# Fitting a nanobody to a SpoIIE family phosphatase

A surface that mixes acidic, basic and hydrophobic side chains poses a matching problem: a binder must cover the nonpolar patches while supplying partners for the polar groups it shields from water. The site studied here, a stretch of strands and loops on a SpoIIE family protein phosphatase, was such a surface. All structures and binding changes below were predicted by computation, and none was observed experimentally.

Target sequence: MRVDLASRAPHARKHGTTFAESWQSADGATIVAVGSVPAGIDPVVVSDLLRTGARALVTSSKALGIALGAMDRVVRNHAREHRDDDLAAAVVLFAFAPDGQDLDVAGAGQLHAALIDGSGKQHPLHGRGGALGTGIEPKDLVEHVHLRRDDLVVAATVALDHGWWDSGLRTAEALLHRADAHDASAAVVARE

Starting nanobody: QVQLVESGGGLVQAGGSLRLSCAASGRTVSDFTVGWFRQAQGKEREFVATITRDRDIKYYTNSVKGRFTISRDDATNTVYLQMNSLKPEDTAIYYCAAEEDDDGGGPVGADSADYWGQGTQVTVSS

Folding the sequences together gives this model.
């Protein structure tokens, strides 16, 4: 798998209110996490908690739902502690099998995630569910996709427009640039 | 006229396996996004799994991921639910449901399904 990540943060900060991260899990899966905290009292702090928490919690391809539950509890506890009624957080987690042919997806809140096939058709990826911090339903959904050679898997904190695909520059940085984004993150993943 | 008929339910010991079938008639199963729901005694009907019409994107409720597999076989016009490592809490009536129209490519909704089967009982003993 080729993983392409991009993040932009405002005002020379190292990290903004969004993240895109990738790592290898103990079972050999490639994990990709994209998150956003667009509201709340200190969204940068919550974004950092989710970014580091995702890395610590997603230890295998089978841990996506458990990790979302734990991340939901982290956000709920933070909102309660700070009396933050406006806190909103979203995350999407991808787990790519070691052979690159299978993908599991889990997520909460509003993010733009899709499978884009070789013809450019977008197939939305993202289980239904409320934002993190609202109590993850016991019916958290995990999506499973068999990947074809020409598929792209994309997650972004900005909309996935057709112009990005049509431009031929199919990178995470081009996606953020085209959106003129200043606090945003994206991941674009391809089979090699 | 589309009909869905479930089969393959029964009594099985915990840790065992069953394969449920949802056979479609009247139209090809590839025209639909198809899902499984289940209803335990005294509980609300709950989502189990979906396979989408396009790209066979599969959705699972978290409690069954890794144990259950949904699949579609166009040659037999049937959608299957392979259930492995069964637990007593999997005991329920299992229903097949199908959505005819594209409504955004997500999992089958209980309120949006156009067709339902009559259900098949699965009982998992301790």
């Amino acid at each position: 798998m080729r993983v392409d990540l991009a993040s932009r943060a405002p005002h020379a900060r190292k990290h903004g209110t969004t993240f895109a991260e990738s790592w290898q899990s103990a079972d050999g899966a490639t994990i990709v996490a994209v998150g956003s905290v667009p509201a709340g009292i200190d969204p940068v702090v919550v974004s950092d908690l989710l970014r580091t928490g995702a890395r610590a919690l997603v230890t295998s391809s089978k841990a996506l739902g458990i990790a979302l539950g734990a991340m939901d509890r982290v956000v709920r506890n933070h909102a309660r502690e700070h009396r933050d009624d406006d806190l909103a957080a979203a995350v999407v987690l991808f787990a790519f099998a070691p052979d690159g042919q299978d993908l599991d997806v889990a997520g909460a809140g509003q993010l733009h995630a899709a499978l884009i096939d070789g013809s450019g058709k977008q197939h939305p990826l993202h289980g239904r569910g409320g934002a993190l911090g609202t109590g993850i339903e016991p019916k958290d959904l995990v999506e499973h996709v068999h990947l074809r050679r020409d598929d792209l898997v994309v997650a972004a904190t900005v909309a996935l427009d057709h112009g990005w695909w049509d431009s031929g520059l199919r990178t995470a940085e081009a996606l953020l640039h085209r959106a003129d984004a200043h606090d945003a993150s994206a991941a674009v993943v391809a089979r090699e | 006229q589309v009909q869905l008929v479930e089969s393959g339910g029964g009594l099985v010991q915990a840790g065992g396996s069953l394969r449920l079938s949802c056979a479609a008639s009247g139209r090809t199963v590839s025209d639909f996004t198809v899902g499984w729901f289940r209803q335990a005694q005294g509980k609300e009907r709950e989502f189990v799994a979906t396979i989408t019409r396009d790209r066979d994107i599969k959705y699972y409720t978290n409690s069954v991921k890794g144990r259950f597999t949904i699949s579609r076989d166009d040659a037999t016009n049937t959608v299957y639910l392979q259930m492995n490592s069964l637990k007593p809490e999997d005991t329920a009536i299992y229903y097949c449901a199908a959505e005819e129209d594209d409504d955004g490519g997500g999992p089958v909704g209980a309120d949006s399904a156009d067709y339902w089967g009559q259900g098949t009982q699965v009982t998992v003993s301790s």

Residues are numbered sequentially along each chain, without an antibody numbering scheme. The starting nanobody, which served as the first lead, engaged the target mainly through CDR2 and the neighbouring framework. Every mutation was made in the nanobody, and each mutant was compared with the current lead.

## 1. Positions 54, 56 and 57

Of the current lead and the mutant carrying Asp54→Trp, Asp56→Ala and Ile57→Val, the better predicted binder was the lead, by far. The mutant could not be placed reliably on the target. In CDR2, Asp54 had formed a salt bridge with target Lys121, Ile57 had rested against Leu125 and Val145, and Asp56 had only grazed His144. Removing the charge pair and shortening the hydrophobic side chain could both have contributed.

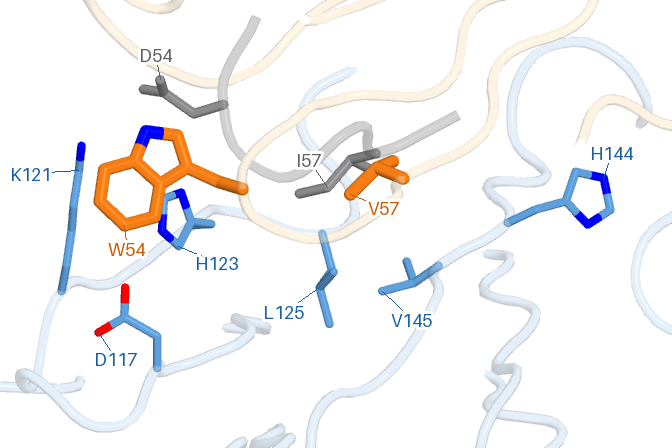
Ile57→Val and Asp54→Trp near target Lys121, Leu125 and Val145, with old side chains gray, new ones orange and target residues blue. Throughout, dashed lines are the polar contacts of just the one model drawn; only those that persist from model to model count as bonds in the text.

## 2. Positions 52 and 58

Thr52→Arg with Lys58→Thr seemed to do little to predicted binding. Unlike the threonine it replaced, Arg52 reached the target, forming a salt bridge with Glu143 and a hydrogen bond to the Pro124 backbone. Thr58 kept the backbone hydrogen bond with target His144 but lost the lysine's packing. Framework contacts with target Asp140, Leu141 and Val142 also disappeared, perhaps cancelling the gains. The lead was unchanged.

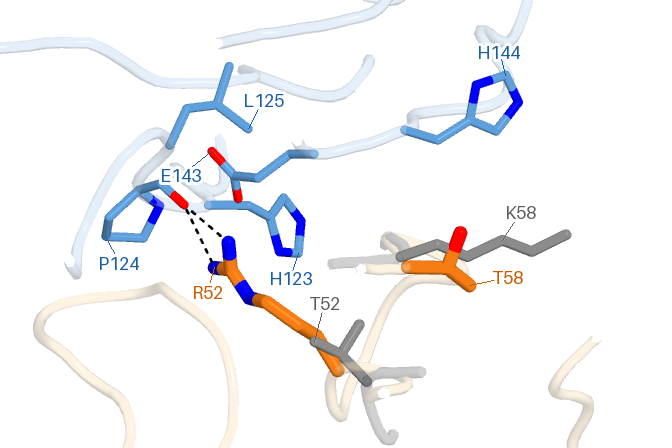
Lys58→Thr and Thr52→Arg beside target Pro124, Glu143 and His144.

## 3. Positions 58, 105 and 112

Computationally, the mutant carrying Lys58→Thr, Gly105→Ala and Ser112→Gly bound unfavorably compared with the current lead. Its placement was uncertain. Neither CDR3 position had made steady contact with the target. Lost packing on target His144, this time without Arg52, or altered loop flexibility might have been responsible.

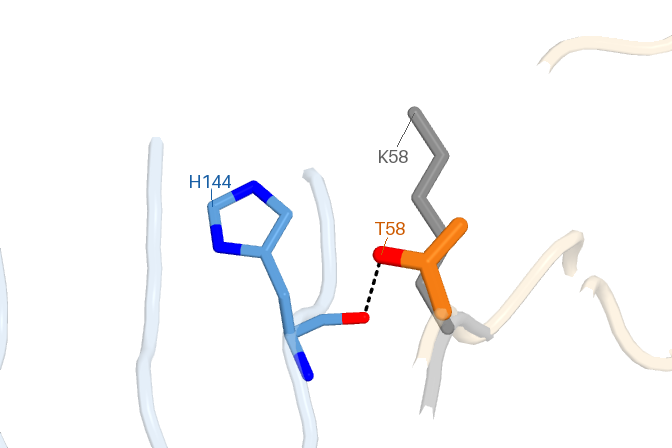
Lys58→Thr beside target His144.

## 4. Positions 55 and 107

The pair Arg55→Glu and Pro107→Trp was predicted to be highly detrimental to binding. No dependable complex emerged. Arg55 in CDR2 had lain against target Leu115, His123 and Arg148, hydrogen-bonded to the His146 backbone and paired with Asp151. Glutamate would probably repel that aspartate, although replacing Pro107, which had touched target Leu141, could also have mattered.

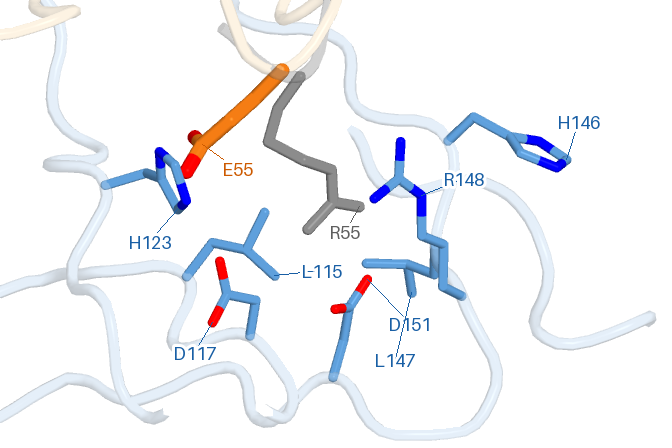
Arg55→Glu, laid onto the earlier design's pose, near target Leu115, His123, Arg148 and Asp151.

## 5. Positions 55, 59 and 104

Modelled with the target, the Arg55→Gln, Tyr59→Met and Gly104→Ala mutant was seemingly a much weaker binder. Its orientation remained unresolved. Glutamine lacked the charge to pair with target Asp151, and methionine lacked the hydroxyl with which Tyr59 could hydrogen-bond to target Glu143. Gly104, in CDR3, had merely brushed target Pro124.

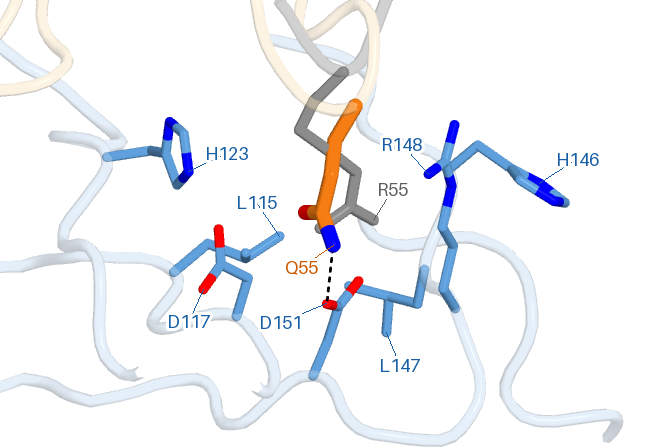
Arg55→Gln among target Leu115, His123, His146 and Asp151.

## 6. Positions 54, 58 and 104

For predicted binding, Asp54→Thr, Lys58→Thr and Gly104→Met were together very harmful. The model found no convincing arrangement. As in mutant 1, the charge that had paired with target Lys121 was gone, but the shorter residue 58 and bulkier residue 104 were possible causes too.

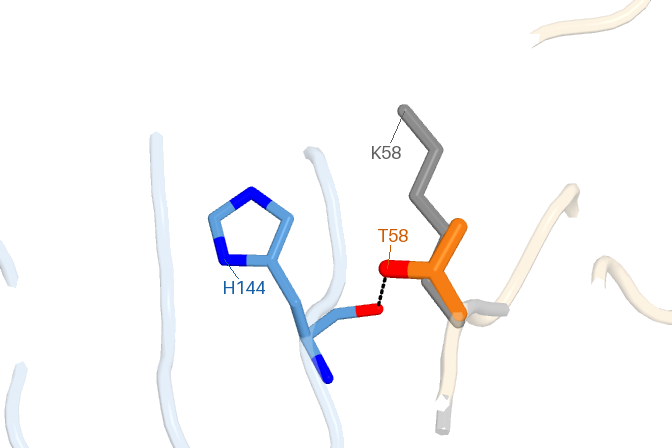
Lys58→Thr next to target His144.

## 7. Positions 54, 55 and 104

Between the Asp54→Asn, Arg55→Tyr and Gly104→Ser mutant and the current lead, the prediction strongly favored the lead. The mutant had no trustworthy binding geometry. Asparagine and tyrosine could still make hydrogen bonds, but neither carried the charge needed for the salt bridges to target Lys121 and Asp151, a plausible source of the loss.

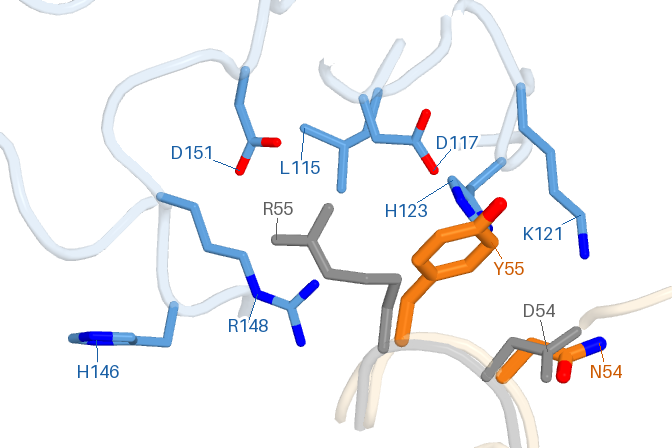
Arg55→Tyr and Asp54→Asn, laid onto the earlier design's pose, near target Lys121, His123 and Asp151.

## 8. Positions 52, 58 and 59

Combining Thr52→Arg, Lys58→Thr and Tyr59→Arg seemed to help predicted binding. Residues 52 and 58 behaved as in mutant 2, and the same framework contacts were lost. Residue 59 left target Glu143 to lie against Asp140 and hydrogen-bond to its backbone, while binder Ile57 gained contact with Glu143.

Only Tyr59→Arg distinguished this design from mutant 2, so it accounted for the improvement in this background. A long, positive side chain probably suited the nearby acidic residues. The mutant became the current lead, with all three mutations.

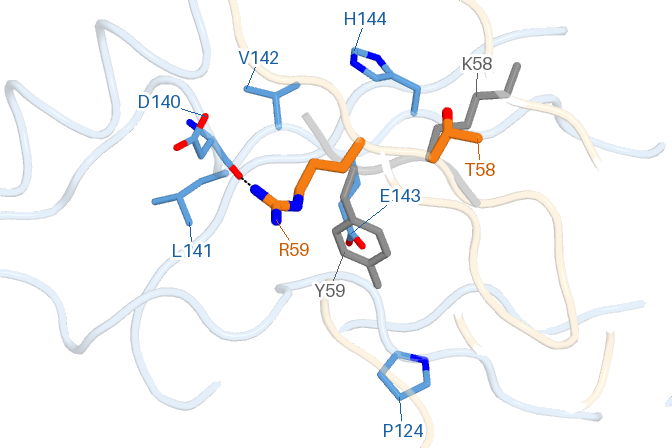
Tyr59→Arg and Lys58→Thr along target Asp140, Glu143 and His144.

## 9. Positions 59 and 104

In the computation, the mutant with Arg59→Phe and Gly104→Leu bound less favorably than the current lead. Phe59 rested on target Val142 and Glu143 but could not donate arginine's hydrogen bond to the Asp140 backbone. Leu104 only skimmed the surface. Binder Lys65 gained a salt bridge with target Asp104, apparently too little to compensate.

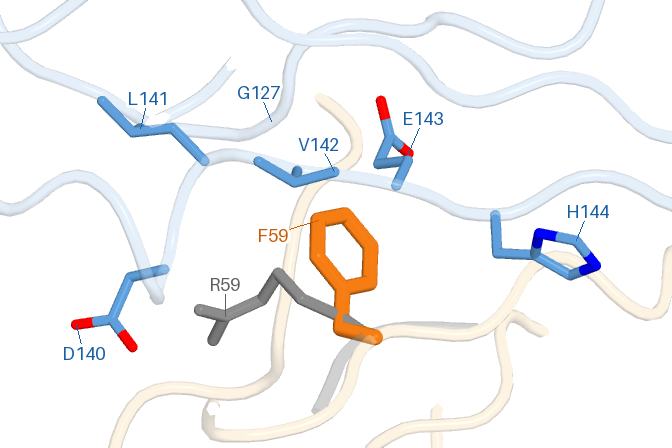
Arg59→Phe near target Asp140, Val142 and Glu143.

## 10. Positions 55, 59 and 103

The set Arg55→Ser, Arg59→Asn and Asp103→Glu was predicted to be severely detrimental. The complex could not be modelled with confidence. Asp103 had made no steady contact, so suspicion fell on the lost arginines, whose short, neutral replacements were unlikely to preserve contacts with target Asp151 and Asp140.

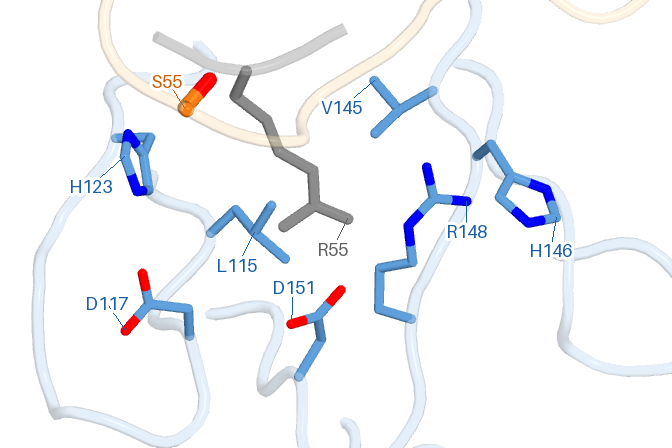
Arg55→Ser near target Leu115, His123 and Asp151.

## 11. Positions 58 and 99

With Thr58→Lys and Glu99→Asp, the modelled nanobody seemed no different as a binder. The restored lysine kept the hydrogen bond to target His144, as expected for a bond between backbones. Shortening residue 99 in CDR3 removed a salt bridge with target Arg128, at no evident net cost. Neither mutation was kept.

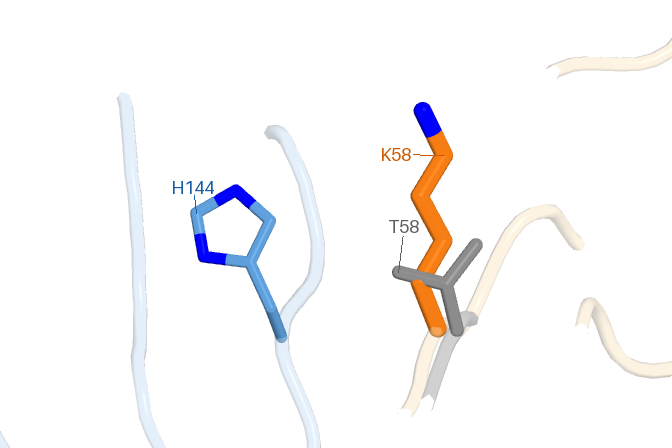
Thr58→Lys beside target His144.

## 12. Positions 33, 102 and 104

For predicted binding, Thr33→Asp, Asp102→Glu and Gly104→Ser were jointly beneficial. The contacts did not explain why. Residue 33 in CDR1 and residue 102 in CDR3 had no steady target partner before or after, and residue 104 merely traded a glancing contact with target Pro124 for one with His126. All three mutations passed into the new lead.

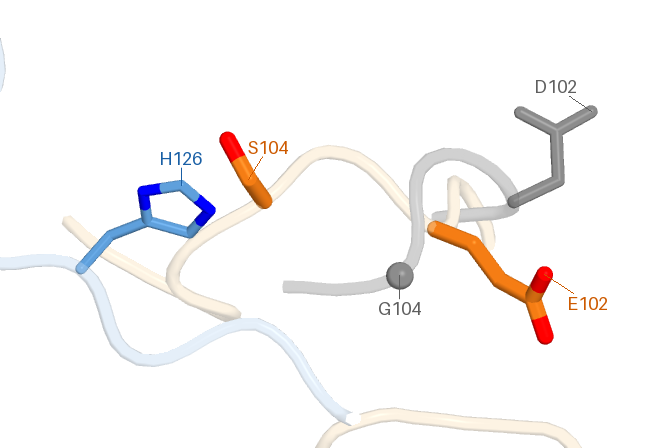
Gly104→Ser and Asp102→Glu with target His126, the old binder laid onto the new pose.

## 13. Positions 104 and 109

Of the current lead and the mutant carrying Ser104→Asn and Gly109→Val, the better predicted binder was the mutant. Binder Asn104 and Asp103 both gained backbone hydrogen bonds to target Arg128, while Arg59 lost a contact with Leu141. Val109 had no steady target partner. CDR3 may have adopted a shape that presented its backbone better, an effect either mutation could have produced. Both were carried forward.

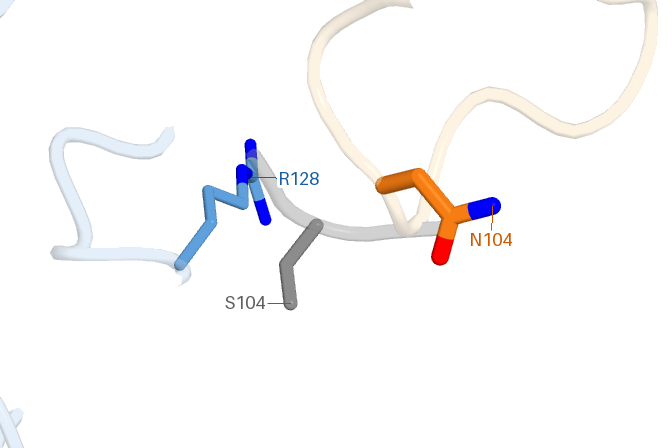
Ser104→Asn near target Arg128, the old binder laid onto the new pose.

## 14. Positions 57 and 104

Ile57→Gly with Asn104→Arg seemed to hurt predicted binding badly. No reliable placement was found. Glycine removed the side chain that had covered target Glu143 and Val145, probably leaving a gap. Arginine at 104 would also have brought positive charge near target Arg128.

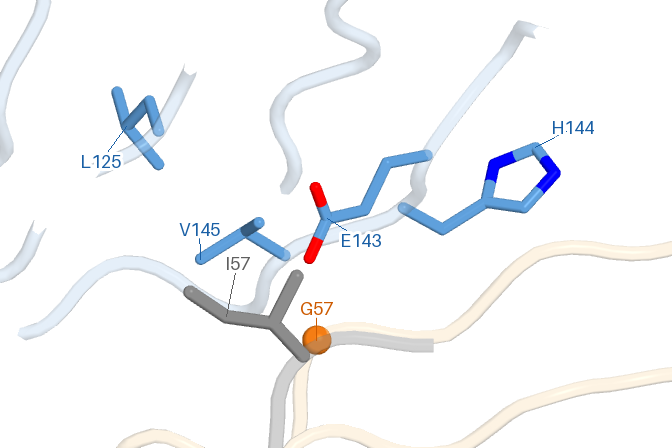
Ile57→Gly near target Leu125, Glu143 and Val145.

## 15. Positions 52, 103 and 104

Computationally, the mutant bearing Arg52→Gln, Asp103→Ala and Asn104→Leu bound far less favorably than the current lead. Its position on the target was ill defined. Glutamine relieved Arg52's like-charge proximity to target Arg128 but forfeited the salt bridge with Glu143. The CDR3 mutations kept the backbone atoms, yet may have disturbed the loop shape that aimed them at Arg128.

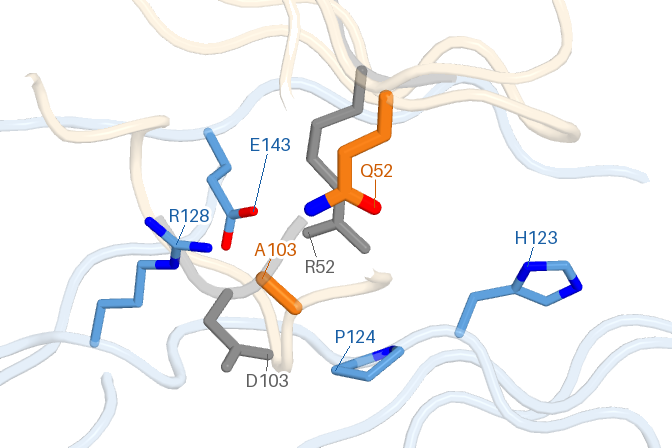
Arg52→Gln and Asp103→Ala near target Pro124, Arg128 and Glu143.

## What the predictions favored

Mutant 13 was the best design, predicted to bind far better than the start and with a confidently modelled interface. It carried Thr33→Asp, Thr52→Arg, Lys58→Thr, Tyr59→Arg, Asp102→Glu, Gly104→Asn and Gly109→Val.

Final nanobody: QVQLVESGGGLVQAGGSLRLSCAASGRTVSDFDVGWFRQAQGKEREFVATIRRDRDITRYTNSVKGRFTISRDDATNTVYLQMNSLKPEDTAIYYCAAEEDEDNGGPVVADSADYWGQGTQVTVSS

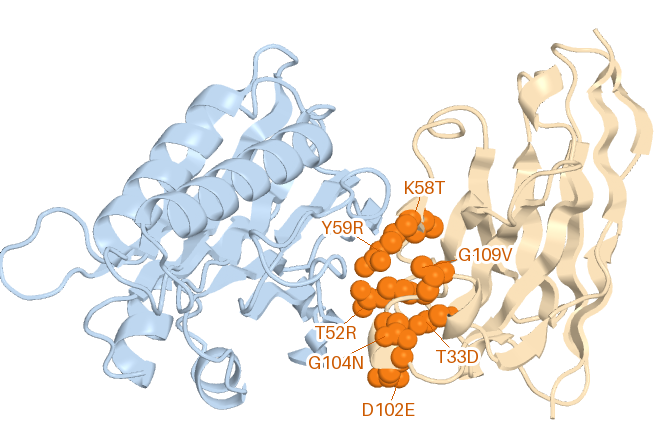
The whole final complex, with the target pale blue, the binder pale orange and side chains that differ from the start as orange spheres.

The predictions favored a binder centred on CDR2. Arg55 combined a long side chain for packing against target Leu115 and His123 with a charge for Asp151. Ile57 supplied hydrophobic bulk over Val145, and Asp54, which had first paired with Lys121, finally hydrogen-bonded to His123. Every mutant that replaced one of these three fared much worse, although each carried other mutations as well.

Around target Glu143, the predictions favored arginines at binder positions 52 and 59, despite the nearby positive charge of Arg128. Arg52 made the salt bridge, and Arg59 ended up lying against Arg128, Val142 and Glu143. Position 58 bonded to target His144 through its backbone and accepted threonine or lysine. In CDR3, the small polar residues Asp103 and Asn104 accompanied backbone bonding to target Arg128.

The changes to avoid, on this computed evidence, were removing the charges at 52, 54, 55 or 59, shrinking Ile57, and placing a large hydrophobic or positive side chain at 104.